# Side-chain swaps in a minibinder against a COQ10 START domain

A single arginine stands among the mostly hydrophobic residues of a site on the coenzyme Q-binding protein COQ10 START domain-containing protein from Aspergillaceae. A 65-residue minibinder meets this site with two helices. All structures and binding effects here are computational predictions, not experimental measurements.

Target sequence: MIETQVEIAAPPSKVREVLLDFSKYPEWHVSTFHLLKAKNSTKTLATLIPGDVICCGIDGMKFDAKITENSENLFQWQGPPVAGLVAGLHSFYILSTKDGSATILKQTEEFTGALAFLMGPSLLGRKLVGQYRRFNADLKRRVEELESKDGTAAGAYNT

Starting binder: SKLIELQILLALLQDIRAFARRKLAEYEAMKGGSDKVDQTIVMLIYIISLLTDKIDEVKEEIARQ

Predicted complex (target, then binder):
């Protein structure tokens, strides 16, 4: 299992909004996650429900996955089995801190199948850990920049 | 020993890569038959590249023993 996390100085709803707006990704993240799109053209990432298909382009992989959860606190998909050998369950947990002013973003991958052991963080999964940590850092930077601007626009610093 | 452990790991990774290459060849024979086949080809190529990178890393570590 791969598990990464970061603390973001913004409410969970802001983090989720930025995470699910793939049209803006070129402004802040131009590496690992280069395609996230609802397969049904009438839907957005925000309107996907369990069983819906998401088209993913992640590093050198391109595949269609099934949404398993899409709530305030969890955006999750089940990747397809690769030749019946290995499949990944990709999760973004969007968790509020105790006072609600910040977010713990947890990005995880749970592997199943006969070759799942290869994807551990000490083997092939080491590359994924680094990529997910970079994504987490890019998301944190983007959200905190936007939150700072919103606070300035809303007059938070003037009070 | 550390060298023996690395040599066992190298042999395992090479066997798995050989297996993945055989699977890739099976799917490449069906190329263009469906989107699922074509997606599996892309994903097998990616897994083989990850295995190759790790194999090279282990070989370098063996050379340092």
């Amino acid at each position: 299992m791969i598990e990464t996390q970061v603390e973001i100085a913004a409410p969970p709803s802001k983090v989720r909004e930025v995470l699910l707006d793939f049209s803006k990704y070129p402004e802040w993240h131009v590496s690992t996650f280069h395609l996230l799109k609802a397969k049904n053209s009438t839907k957005t990432l925000a309107t996907l429900i369990p069983g819906d298909v998401i088209c993913c382009g992640i590093d050198g992989m391109k595949f269609d996955a099934k949404i398993t959860e899409n709530s305030e606190n969890l955006f999750q998909w089940q990747g397809p089995p690769v030749a019946g050998l290995v499949a990944g369950l990709h999760s973004f947990y969007i968790l509020s801190t105790k006072d609600g002013s910040a977010t713990i973003l947890k990005q995880t991958e749970e592997f199943t199948g006969a070759l799942a052991f290869l994807m551990g963080p000490s083997l092939l999964g080491r590359k994924l850990v680094g990529q997910y940590r970079r994504f987490n850092a890019d998301l944190k930077r983007r959200v905190e920049e936007l939150e700072s601007k919103d606070g300035t626009a809303a007059g938070a610093y003037n009070t | 020993s550390k060298l023996i452990e690395l040599q066992i790991l190298l042999a395992l990774l090479q066997d798995i890569r050989a297996f993945a290459r055989r699977k890739l060849a099976e799917y490449e024979a069906m190329k263009g038959g469906s989107d699922k086949v074509d997606q599996t080809i892309v994903m097998l190529i990616y897994i083989i590249s990850l295995l190759t990178d790790k194999i090279d890393e282990v070989k370098e570590e063996i050379a340092r023993q």

Each variant is compared with the parent sequence, the best design so far. Swapped residues belong to the binder, and their contact partners to the target.

## Valine in place of Ile47, tyrosine in place of Glu57

On the second helix, Ile47 packs against target Val82, and Glu57 forms a salt bridge with that arginine, Arg126. The variant is predicted to weaken binding. No reliable pose emerges; lost charge pairing or reduced packing could be responsible.

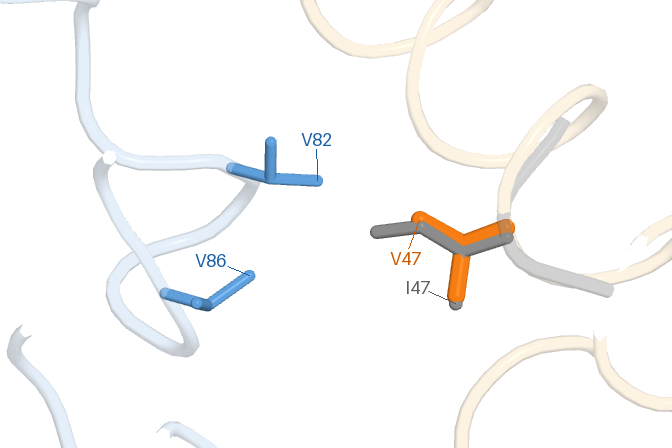
Valine in place of Ile47 near target Val82 and Val86, with the old side chain gray, the new orange and the target blue. Throughout, dashed lines are the polar contacts of just the one model drawn; the text goes by what most predictions agree on, which may be fewer bonds.

## Valine in place of Ile16, arginine in place of Tyr46

Ile16, on the first helix, contacts target Leu115 and Leu118. Tyr46, on the second, hydrogen-bonds to Asp59 and lies against Asp59, Gly60 and Met61. The predicted effect is negative, and the pose is uncertain. Arginine could pair with aspartate but may poorly replace the ring's packing.

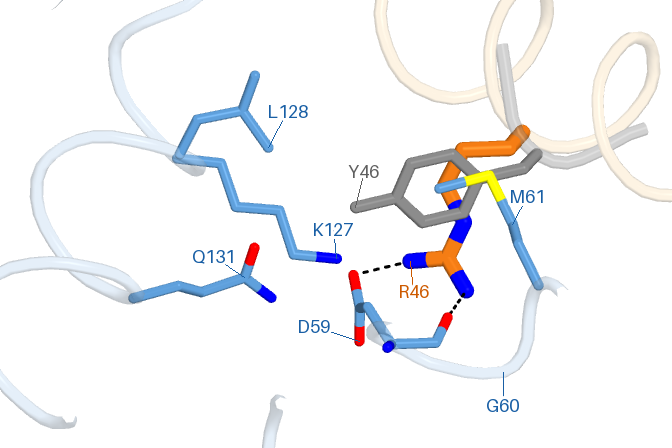
Arginine in place of Tyr46, with target Asp59, Gly60 and Met61.

## Methionine in place of Leu9, tyrosine in place of Met43

Leu9 grazes target Leu123, while Met43, on the second helix, sits against Phe63, Pro80 and Val82. This variant is far less likely to bind, by the model, which cannot place it confidently. A rigid ring may not fit where flexible methionine does.

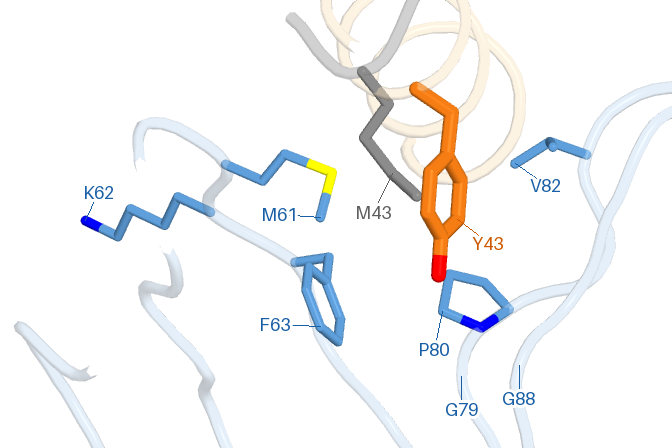
Tyrosine in place of Met43, with target Phe63, Pro80 and Val82.

## Isoleucine in place of Leu12, methionine in place of Leu50

Leu12 brushes target Phe117, and Leu50 rests on Leu124 and Lys127. The pair is predicted to be neutral, so the parent sequence stays. Ile12 still brushes Phe117, Met50 keeps only Leu124, and binder Lys23 gains Ala83. Similar hydrophobic side chains seem tolerated here.

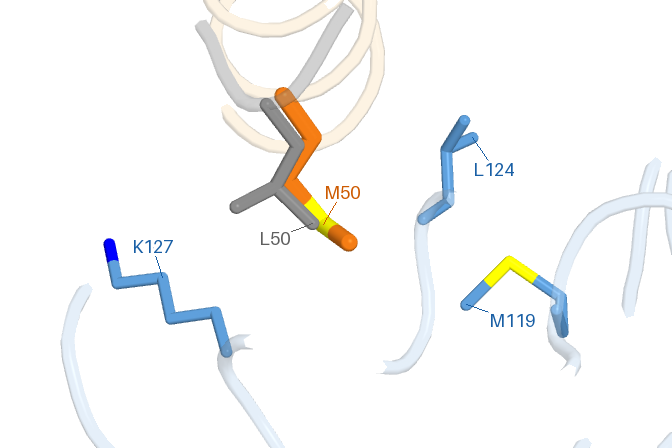
Methionine in place of Leu50, with target Leu124 and Lys127.

## Arginine in place of Tyr46, glutamate in place of Leu50

Tyr46 covers target Asp59 through Met61, and Leu50 contacts Leu124 and Lys127. The swaps are predicted to be strongly deleterious, leaving no dependable pose. Although each new charge has a possible partner, both probably sacrifice nonpolar packing.

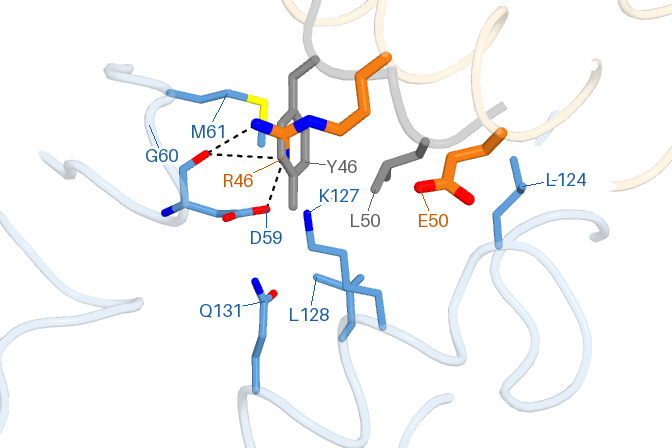
Arginine in place of Tyr46 and glutamate in place of Leu50, with target Asp59, Met61, Leu124 and Lys127.

## Serine in place of Leu12, aspartate in place of Leu44

Leu12 lightly touches target Phe117; Leu44 lies on the loop residues Val82 and Ala83. The variant is less likely to bind, by the model, and its placement is unresolved. Burying a carboxylate against that nonpolar loop is probably costly.

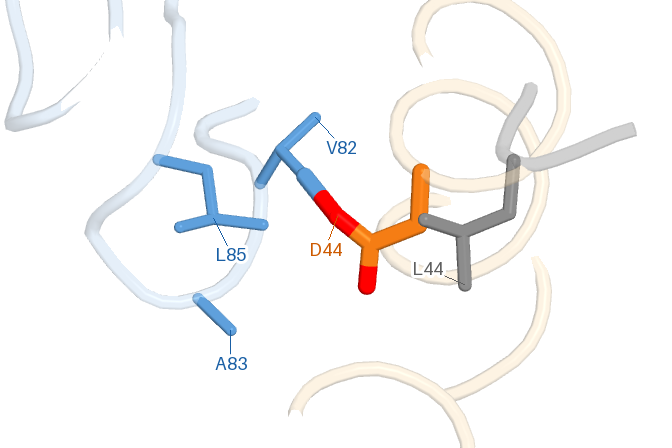
Aspartate in place of Leu44, with target Val82, Ala83 and Leu85.

## Methionine in place of Ile16, tryptophan in place of Phe19

These first-helix neighbors contact target leucines: Ile16 meets Leu115 and Leu118, and Phe19 meets Leu85. Together the swaps are predicted to weaken binding. No trustworthy pose results, perhaps because longer or bulkier side chains crowd the leucines.

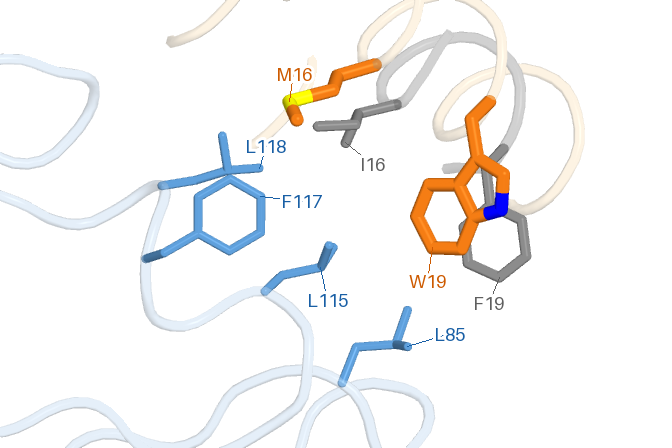
Methionine in place of Ile16 and tryptophan in place of Phe19, with target Leu85, Leu115 and Leu118.

## Valine in place of Ile16, arginine in place of Met43

Ile16 rests on target Leu115 and Leu118, and Met43 on Phe63, Pro80 and Val82. The variant is predicted to strengthen binding greatly and becomes the parent sequence.

Val16 retains both leucines. Arg43 keeps methionine's partners, adds Met61 and hydrogen-bonds to the Pro80 backbone. Binder Leu12 and Leu13 now pack on Phe117 and Leu118, respectively, while binder Gln39 trades Phe63 for Lys62 and Tyr46 loses Gly60. Arginine plausibly helps by combining a long aliphatic stem with a hydrogen-bonding tip, although its contribution is not isolated.

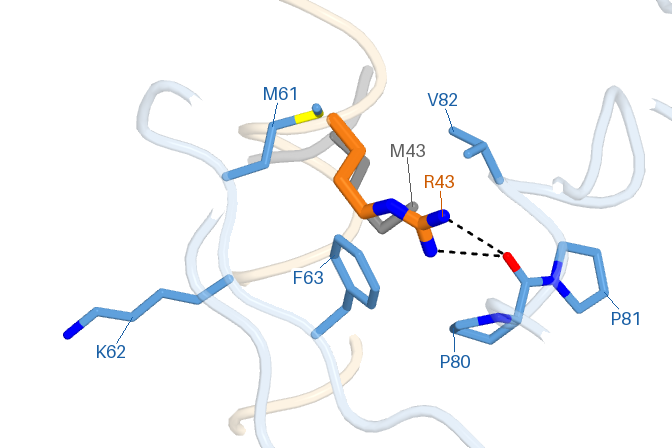
Arginine in place of Met43, with target Met61, Phe63, Pro80 and Val82.

## Isoleucine in place of Val16, valine in place of Thr40

Val16 touches target Leu115 and Leu118, and Thr40, on the second helix, touches Ala83. The predicted effect is strongly negative. Both new residues keep the same partners, so the contacts do not explain the loss.

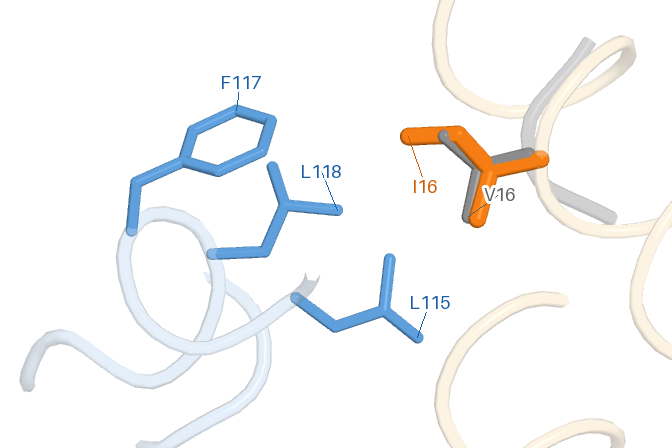
Isoleucine in place of Val16, with target Leu115, Phe117 and Leu118.

## Leucine in place of Phe19, tyrosine in place of Leu44

Phe19 and Leu44 share one stretch of the target, the former on Leu85 and the latter on Val82 and Ala83. By the model, this variant is much less likely to bind. Its pose is uncertain; leucine may underfill one space while tyrosine overfills the other.

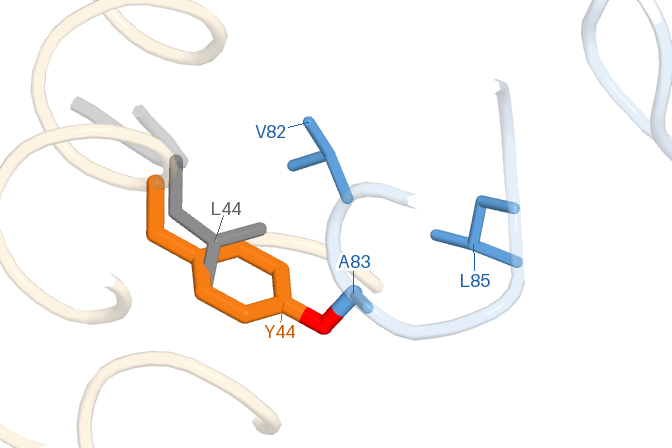
Tyrosine in place of Leu44, with target Val82, Ala83 and Leu85.

## Glutamine in place of Phe19, glutamine in place of Arg43

Phe19 packs on target Leu85, while Arg43 spans Met61, Phe63, Pro80 and Val82. These swaps are predicted to weaken binding sharply, and no convincing complex forms. Glutamine offers less nonpolar surface than phenylalanine and may be too short to reproduce arginine's backbone hydrogen bond.

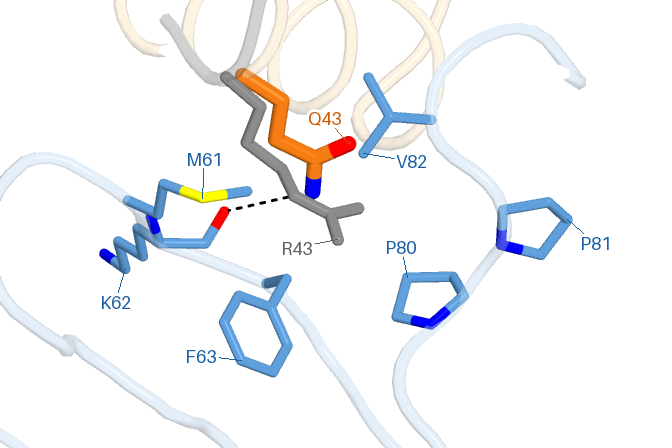
Glutamine in place of Arg43, with target Met61, Phe63, Pro80 and Val82.

## Alanine in place of Ile47, valine in place of Glu57

Ile47 contacts target Val82, and Glu57 pairs with Arg126. The variant is predicted to be deleterious. The binder adopts a different pose, with Ala47 on Phe117 and Val57 lacking a steady partner, which suggests that one or both original residues help position it.

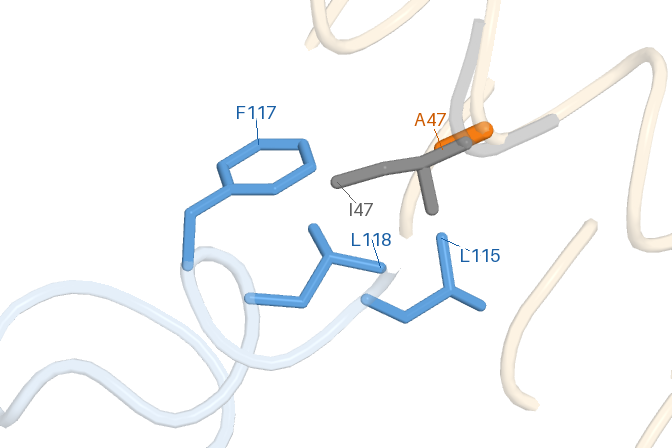
Alanine in place of Ile47 near target Leu115, Phe117 and Leu118, with the old binder laid onto the new pose.

## Methionine in place of Tyr27, leucine in place of Val42

Tyr27, on the first helix, lies against target Ala83; Val42, on the second, lies against Met61. The predicted effect is large and negative. Met27 has no stable contact, and Leu42 only skims Gly60, Met61 and Lys62. Binder Lys23 gains Ala83 and Gln39 regains Phe63, but Thr40 loses Ala83 and Leu50 loses Leu124, hinting at looser packing overall.

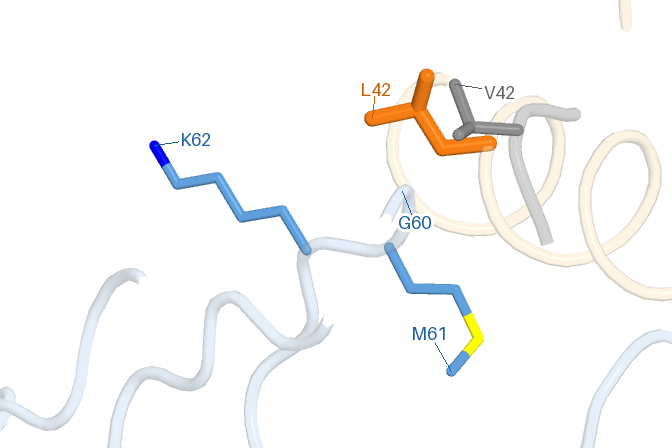
Leucine in place of Val42, with target Gly60, Met61 and Lys62.

## Leucine in place of Ile47, aspartate in place of Leu50

Ile47 meets target Val82, and Leu50 meets Leu124 and Lys127. The swaps are predicted to weaken binding substantially, with no reliable pose. As in the glutamate variant, an acid at position 50 may be poorly accommodated beside Leu124, though the reshaped residue 47 could also contribute.

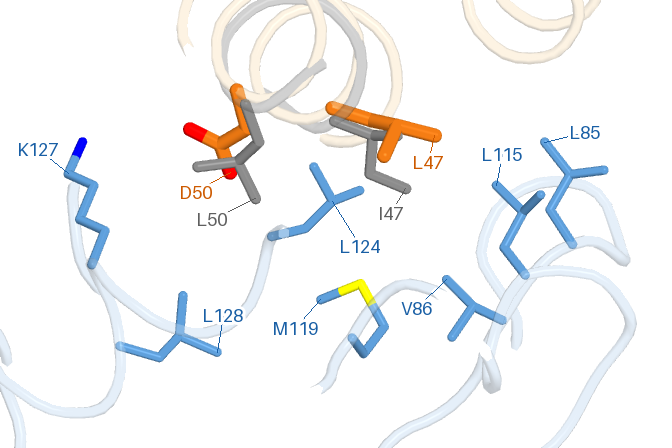
Aspartate in place of Leu50 and leucine in place of Ile47 near target Val86, Leu124 and Lys127, with the variant laid onto the earlier design's pose.

## Asparagine in place of Val16, valine in place of Ala20

Val16 packs on target Leu115 and Leu118, whereas Ala20, one turn along, has no steady contact. The pair is predicted to be beneficial and is carried forward into the parent sequence. Asn16 keeps Leu118, Val20 just reaches Leu115, and binder Leu13 loses Leu118. Valine may partly cover the surface that position 16 leaves, but these contacts do not clearly explain the gain.

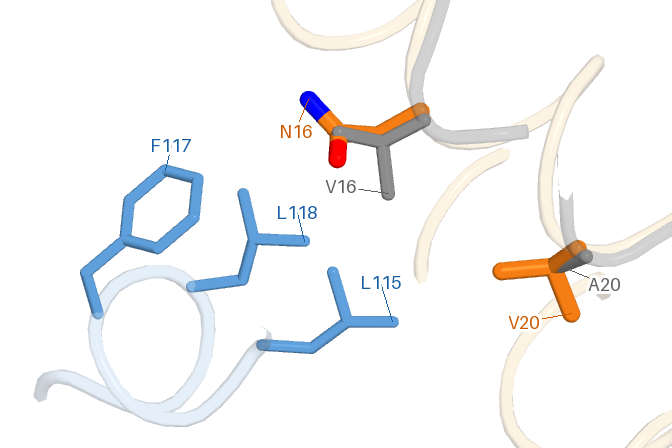
Asparagine in place of Val16 and valine in place of Ala20, with target Leu115, Phe117 and Leu118.

## Phenylalanine in place of Leu44, tyrosine in place of Leu51

Leu44 rests on target Val82 and Ala83, and Leu51 on Leu124. The model makes this variant far less likely to bind and finds no secure placement. The two rings may be too bulky for surfaces that accommodate leucine.

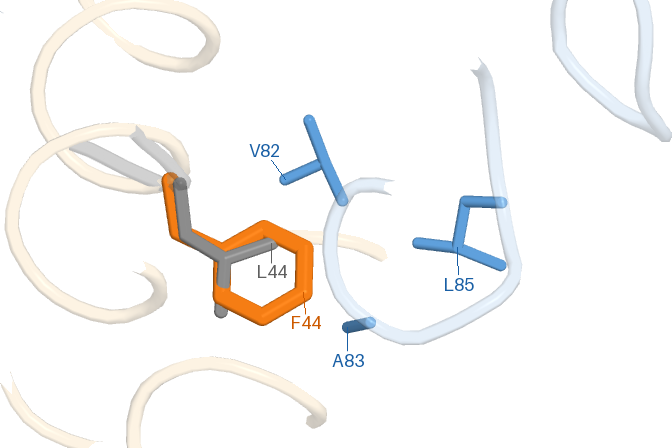
Phenylalanine in place of Leu44 near target Val82, Ala83 and Leu85, with the variant laid onto the earlier design's pose.

## The final design and what the target favors

The best design carries asparagine in place of Ile16, valine in place of Ala20 and arginine in place of Met43. It is far more likely to bind than the starting sequence, by the model, and its predicted interface is confident.

Final binder: SKLIELQILLALLQDNRAFVRRKLAEYEAMKGGSDKVDQTIVRLIYIISLLTDKIDEVKEEIARQ

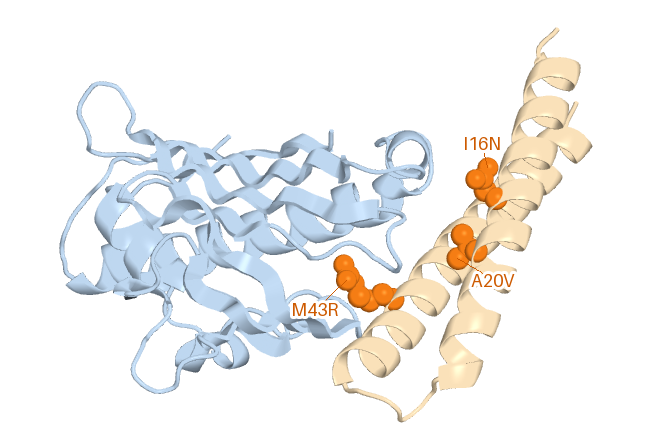
The final complex, with the target pale blue, the binder pale orange and side chains that differ from the start as orange spheres.

The predictions favor a mostly hydrophobic interface with a few well-placed polar groups. On the binder's second helix, Arg43 packs among target Met61, Phe63 and Val82 and hydrogen-bonds to the Pro80 backbone. Aliphatic Leu44 and Ile47 cover target Val82, while Leu50 and Leu51 cover Leu124; methionine also appears tolerable at 50. Binder Tyr46, Lys54 and Glu57 supply polar links to target Asp59, the Ser122 backbone and Arg126, respectively.

On the first helix, the predictions favor keeping aromatic Phe19 against target Leu85 and Tyr27 against Ala83, with compact Asn16 and Val20 near Leu118 and Leu115. They disfavor variants with acids at binder positions 44 or 50, rings at 43, 44 or 51, arginine at 46, or no Glu57 salt bridge. Because every variant combines two swaps, these single-position preferences remain inferences.